Q: The target is an activator protein from Betaproteobacteria.

Target sequence: MPFTASGPATVSKAGIPIGCTVVFTGTIDGAGKLLITSASFSGSALCKVIKANASVTSPWSGQVDSPIQLTLDNVSVNVSAPFVGGQCGPSKVTAQIRESDGETIIGLNSITLSGGCSMTGALTTSPYMHISP

Starting nanobody, numbered sequentially along the chain: QVQLQESGGGLEQPGGSLRLSCATSGVTLNNPIIGWYRQAPGKQRELVATFNSRGIPNYADFVEGRFTISRDNAKNTVYLQMNGLRPEDTAVYYCHASVWDSSENGFFRYWGQGTQVTVSS

A model of the two together, with the target as the first chain:
Amino acid sequence: MPFTASGPATVSKAGIPIGCTVVFTGTIDGAGKLLITSASFSGSALCKVIKANASVTSPWSGQVDSPIQLTLDNVSVNVSAPFVGGQCGPSKVTAQIRESDGETIIGLNSITLSGGCSMTGALTTSPYMHISP
Amino acid sequence: QVQLQESGGGLEQPGGSLRLSCATSGVTLNNPIIGWYRQAPGKQRELVATFNSRGIPNYADFVEGRFTISRDNAKNTVYLQMNGLRPEDTAVYYCHASVWDSSENGFFRYWGQGTQVTVSS
Repeated sequence: MPFTASGPATVSKAGIPIGCTVVFTGTIDGAGKLLITSASFSGSALCKVIKANASVTSPWSGQVDSPIQLTLDNVSVNVSAPFVGGQCGPSKVTAQIRESDGETIIGLNSITLSGGCSMTGALTTSPYMHISP
Repeated sequence: QVQLQESGGGLEQPGGSLRLSCATSGVTLNNPIIGWYRQAPGKQRELVATFNSRGIPNYADFVEGRFTISRDNAKNTVYLQMNGLRPEDTAVYYCHASVWDSSENGFFRYWGQGTQVTVSS
């Protein structure tokens, strides 16, 4: 079933943080398998230098591992900035997923990507997802 | 216990200004994701401005440089300075925070009760 996840996030490369609004778009099935086929970064002008590699043909794949844990694989972005730019990932990362007050939240708490990169954010899904053991 | 209380809404003329305040308690202002959303009648709640986990402001495109988010850690207060107000800015403005809880290994999200901003024509 299709879903989006969106919210404020920080992408850091070489210790230089960029604050953006992130939108993930993809699908999730009944077994908790995710495919993220698009990721976009918006807000400040610096967010335009961040390009995700997620596509229909090369998605980020995911698995809900427990009521609170989500593993994502093939996560990568390119940062087009002089001196500190370059490729982040592809990497396998552990994220959090949680139901709270009628929202499903995907949490990225300083997840590490290769290339000296990290990401922190709290994203709300649409639609709401029940996460059961 | 986290509490968020908005104030500073009201009626303004187009081109006018308002400053919204969000008094916070139970939130460590070290690295929360905190800021402002708004909801007009019949519309979905939408992000206006936030500080990210590194204290960097991020604004929605419709802000177009008219609003500024700021914080005063000594007063545990987050502000939204709203200039160049337009009738389409009419909405209930909500303070929100997403706070990492290491014992629960996740983000918890909190909302204020909202403050009405009305911009007349």

All structures and binding effects here are computed, not measured.

Is Y59R/N105D an upgrade?

A: No, a predicted downgrade. The binder's Tyr59, in CDR2, only brushes target Gly43, and its Asn105, in CDR3, grazes target Gln96 and Arg98. The variant has no reliable pose, and this design cannot separate the two swaps. The starting sequence remains the parent.

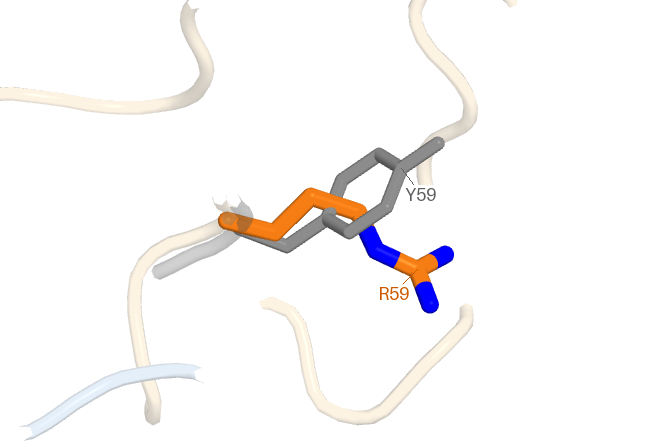
The Y59R site, with no target residue near enough to draw; close-ups show old side chains in gray, new ones in orange and target residues in blue. Throughout, dashed lines are the polar contacts of just the one model drawn; the text goes by what most predictions agree on, which may be fewer bonds.

Q: Which way does N105D alone shift affinity?

A: Downward; predicted affinity drops, again without a trustworthy pose. An aspartate near target Arg98 might seem attractive, and the asparagine's faint contacts don't explain the loss. This swap is enough to hurt, which leaves the effect of Y59R unknown. The parent stays.

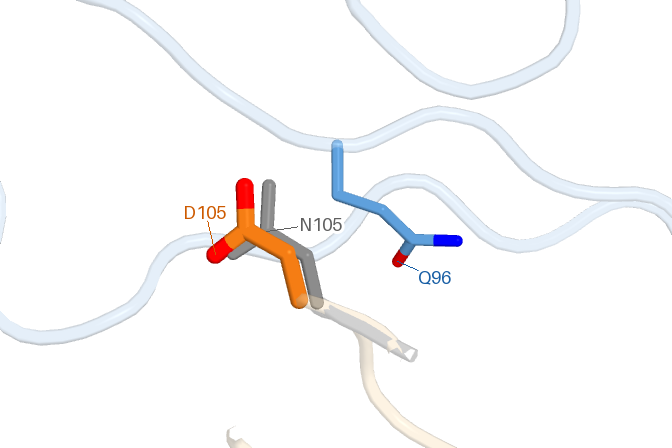
N105D beside target Gln96.

Q: What does R109Y do to binding?

A: It severely impairs predicted binding. The binder's Arg109, in CDR3, forms a salt bridge with target Glu103, rests against Ile105, and hydrogen-bonds to Thr124 and the Ala122 backbone. Tyrosine yields no dependable pose, perhaps because its broad, rigid ring cannot fit among these partners. The swap is dropped.

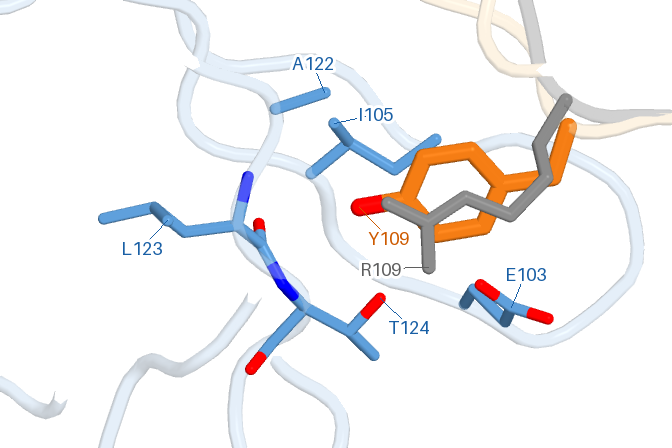
R109Y overlaid on the parent's pose, with target Glu103, Ile105, Ala122 and Thr124.

Q: For G106Y, what is the direction of any change?

A: Sharply downward in the prediction, so the parent stands. The binder's Gly106 makes only glancing contact with target Arg98, and the variant cannot be placed with confidence. Glycine takes little room and permits unusual backbone angles, either of which CDR3 may need here.

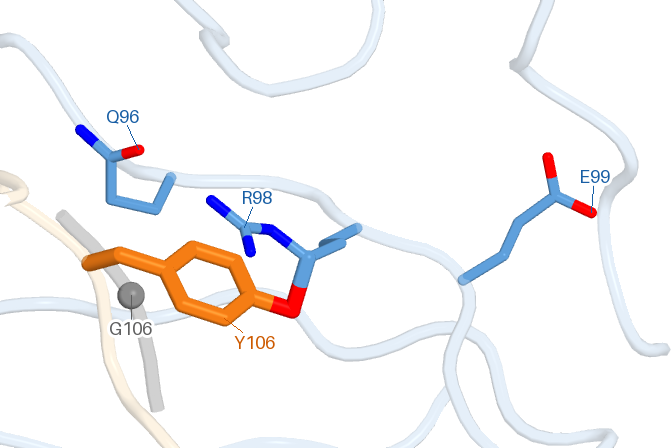
G106Y with target Gln96, Arg98 and Glu99.

Q: Does L29F improve, impair or maintain binding?

A: It likely maintains it. Neither leucine nor phenylalanine at this CDR1 position makes lasting contact with the target, which probably explains why the extra bulk is tolerated. With no predicted gain, the parent keeps Leu29.

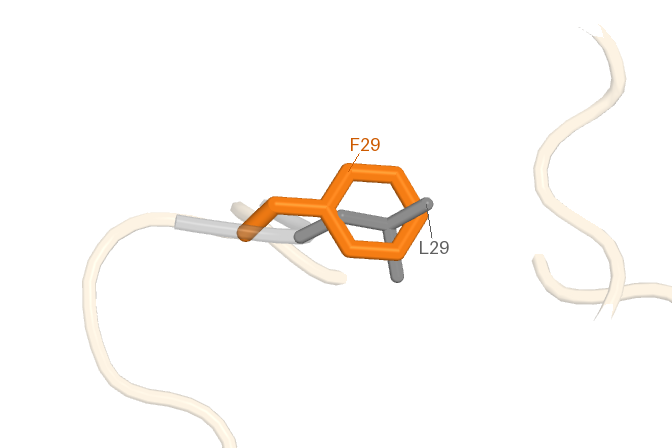
L29F, with no target residue close enough to be drawn.

Q: Would I33W leave binding unaffected?

A: No, predicted binding falls steeply. The binder's Ile33, also in CDR1, sits against target Pro8 and Gly121, while the tryptophan variant finds no convincing pose. Proline and glycine offer a shallow surface that suits a compact hydrophobic group, and an indole is probably too large. Ile33 stays.

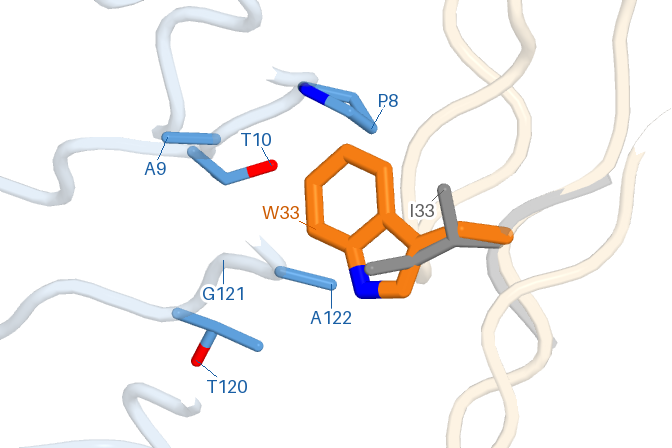
I33W with target Pro8, Thr10, Gly121 and Ala122.

Q: Is F107T an upgrade?

A: No, a large predicted downgrade. The binder's Phe107, in CDR3, lies over target Gly107 and Ala122, small residues that leave room for a ring. With threonine the pose becomes uncertain, presumably because a short, polar side chain cannot cover that patch. The parent is unchanged.

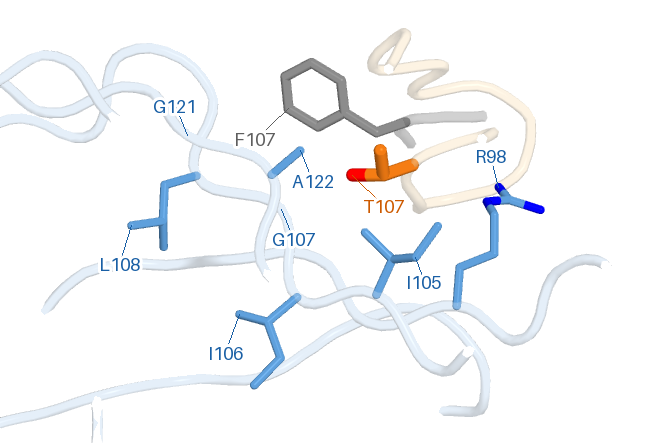
F107T overlaid on the parent's pose, with target Ile105, Gly107, Gly121 and Ala122.

Q: In which direction does I56V/P57I move affinity?

A: Upward; predicted affinity rises greatly. In CDR2, the binder's Ile56 leans on target Pro17, whereas Val56 meets both Pro17 and Thr10. Binder Pro57 has no steady contact, and Ile57 just reaches target Gly19. A smaller side chain and a backbone freed from proline may let the loop settle closer, but neither swap can take the credit alone. This design becomes the parent.

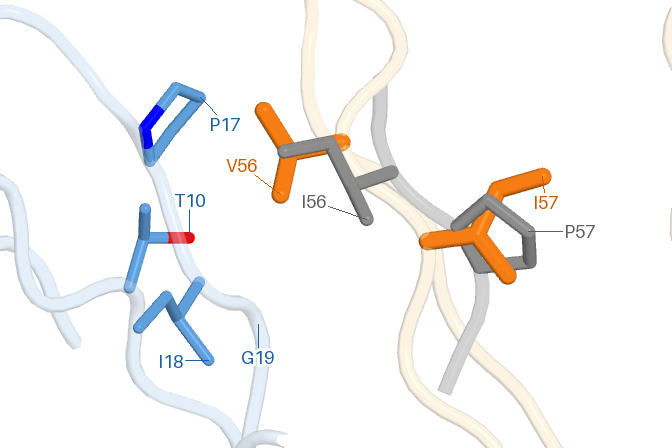
I56V/P57I with target Thr10, Pro17, Ile18 and Gly19.

Q: Explain what R109N does to binding.

A: It enhances predicted binding. In this parent, binder Arg109 has its salt bridge to target Glu103 and hydrogen bonds to Thr124 and the Ala122 backbone, plus a backbone hydrogen bond with Ser100. Asn109 hydrogen-bonds to Glu103 and Thr124 and nestles against Ile105, while binder Phe108 gains contact with target Ser100.

The salt bridge thus appears dispensable. Taken with the tyrosine result, this suggests the site accepts a slim polar side chain more readily than a ring. R109N is carried forward.

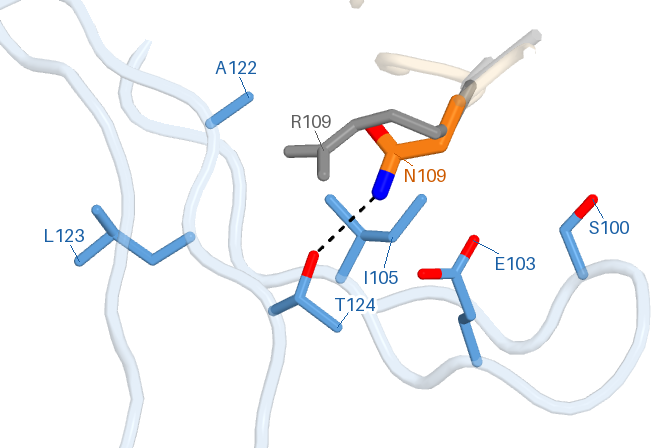
R109N with target Ser100, Glu103, Ile105 and Thr124.

Q: Which way, if any, does binding change with T50H?

A: Downward: modelled binding deteriorates badly. The binder's Thr50, in CDR2, presses against target Pro8, and histidine leaves no credible pose. As at binder position 33, a larger ring probably crowds this proline. The parent keeps Thr50.

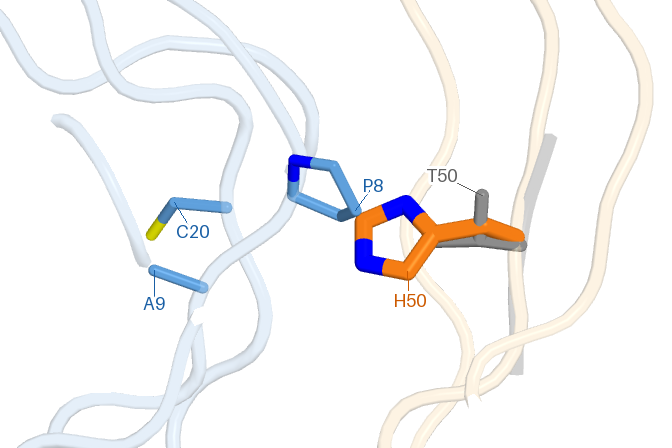
T50H overlaid on the parent's pose, with target Pro8, Ala9 and Cys20.

Q: Estimate whether S98F improves, impairs or maintains binding.

A: It likely impairs it, and heavily. The binder's Ser98, in CDR3, scarcely reaches target Ala122, and the phenylalanine variant has no settled pose. A light contact need not mean spare room, and the gap may only admit something small. The swap is discarded.

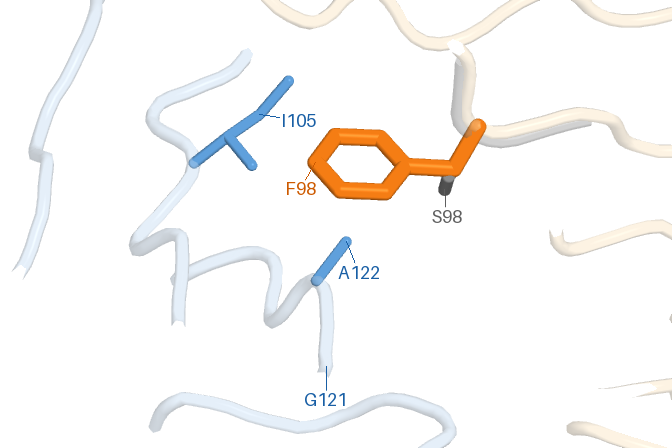
S98F overlaid on the parent's pose, with target Ile105, Gly121 and Ala122.

Q: Is it true that V56I/F108M leaves binding unaffected?

A: No, predicted binding drops a long way. In the parent, binder Val56 contacts target Thr10 and Pro17, and binder Phe108 lies against target Arg98 and Ser100. The variant cannot be reliably positioned. Restoring isoleucine may crowd CDR2, or methionine may lack the flat face that suits an arginine neighbor; the pair doesn't reveal which matters. Neither swap is kept.

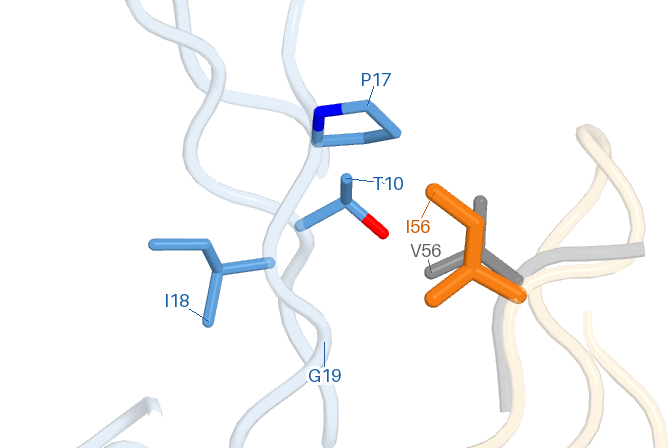
The V56I swap overlaid on the parent's pose, with target Thr10, Pro17, Ile18 and Gly19.

Q: Does N58F count as an upgrade?

A: No, the prediction is a major downgrade. The binder's Asn58, in CDR2, fits against target Gly19 and Cys20 and hydrogen-bonds to Thr21 and the backbone of Cys20 and Thr21. Phenylalanine gives no secure pose. Its side chain is bulkier and cannot form those bonds, which plausibly explains the loss. Asn58 remains.

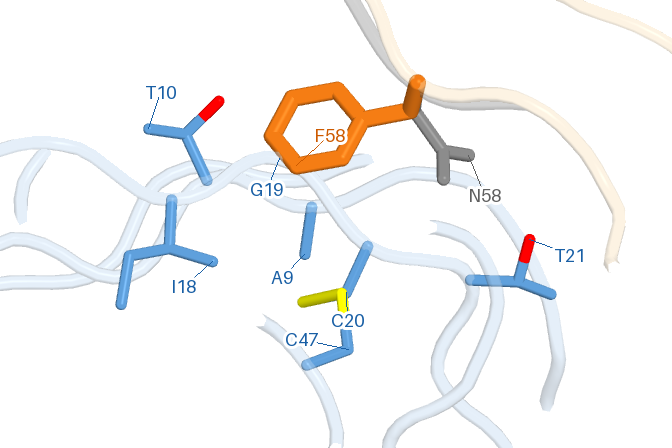
N58F overlaid on the parent's pose, with target Gly19, Cys20 and Thr21.

Q: Predict the direction in which N52D shifts affinity.

A: Upward; affinity is expected to rise markedly. Asparagine and aspartate at this CDR2 position both hydrogen-bond to target Thr10. Elsewhere, binder Asp61 gains contact with target Gly43, while binder Phe108 loses target Ser100 and binder Asn109 loses its bond to target Glu103. A carboxylate may accept the threonine's hydrogen bond more strongly, though the contacts alone don't account for so large a gain. This is the new parent.

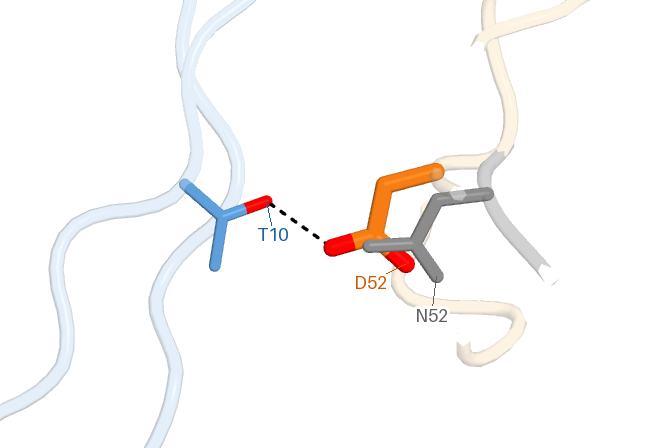
N52D beside target Thr10.

Q: How does N58Y affect binding?

A: It greatly impairs predicted binding. The binder's Asn58 still has its hydrogen bonds to target Cys20 and Thr21, and tyrosine, like phenylalanine, yields no reliable pose. A hydroxyl at the far end of a ring seems no substitute for a short amide close to the target's backbone. The parent holds.

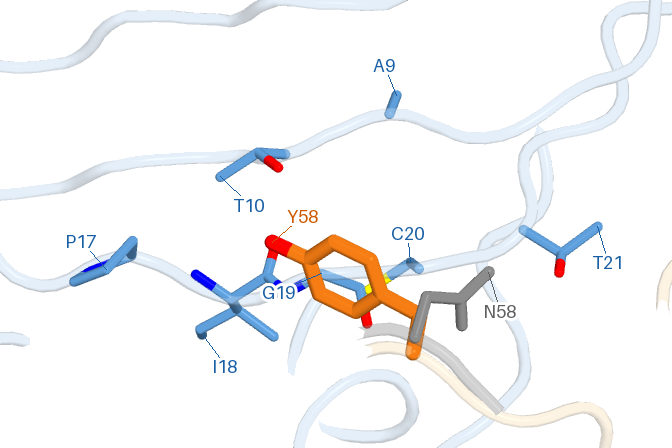
N58Y overlaid on the parent's pose, with target Gly19, Cys20 and Thr21.

Q: For F108W, what is the direction of any change in binding?

A: There is essentially none in the prediction. Binder Phe108 rests on target Arg98, and Trp108 keeps that contact and adds Ser100. Binder Phe107 also gains contact with target Ile105 and a backbone hydrogen bond with Arg98, and binder Asn109 gains one with target Ser100. Either ring seems to suit the arginine, but the added contacts bring no clear benefit, so Phe108 stays.

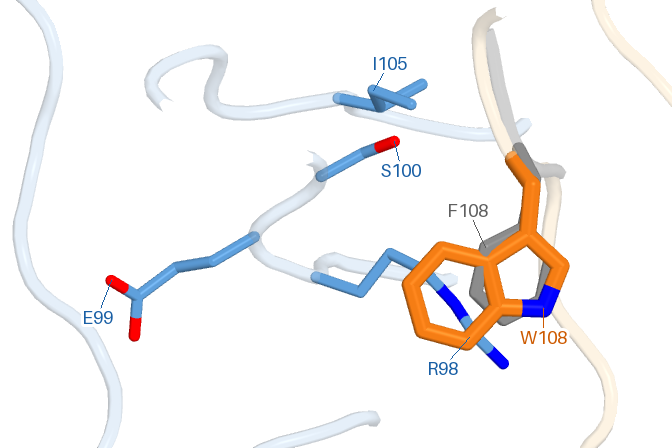
F108W with target Arg98, Glu99, Ser100 and Ile105.

Q: Which design is best overall?

A: The one carrying N52D/I56V/P57I/R109N. It has a confidently modelled interface and is predicted to bind far better than the start.

Its sequence: QVQLQESGGGLEQPGGSLRLSCATSGVTLNNPIIGWYRQAPGKQRELVATFDSRGVINYADFVEGRFTISRDNAKNTVYLQMNGLRPEDTAVYYCHASVWDSSENGFFNYWGQGTQVTVSS

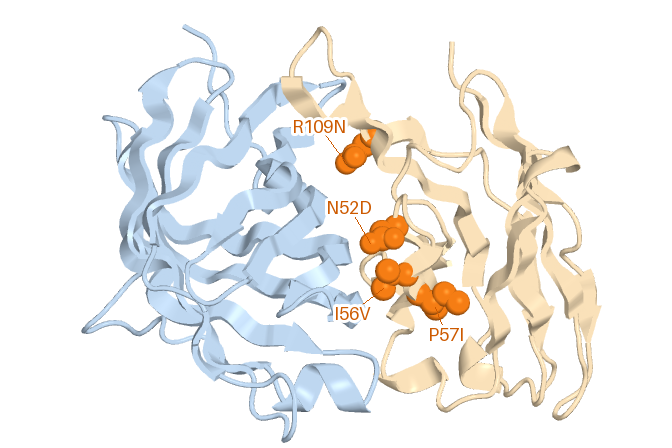
The whole final complex, with the target in pale blue, the binder in pale orange and the side chains that differ from the start as orange spheres.

Q: What does this target want from a binder?

A: The predictions favor a close fit to a surface made mostly of strands. In CDR2, that means short polar side chains: Asp52 bonding to target Thr10, and Asn58 to target Cys20 and Thr21. Between them, the Val56 and Ile57 pair is favored, with the valine against target Thr10 and Pro17. Target Pro8 is covered by the binder's modestly sized Ile33, Thr50 and framework Leu47.

In CDR3, they favor an aromatic ring at 107 over target Gly107 and Ala122, phenylalanine or tryptophan at 108 against target Arg98, and a small amide at 109 beside target Ile105 and Thr124. Binder Trp100 rests on target Gln96 and Asn109, and binder Glu104 forms a salt bridge with target Arg98, although no swap tests either.

The predictions argue against rings at binder positions 33, 50, 58, 98, 106 and 109, threonine at 107 and aspartate at 105. Here, extra bulk mostly lowers predicted binding, even where the original side chain hardly meets the target.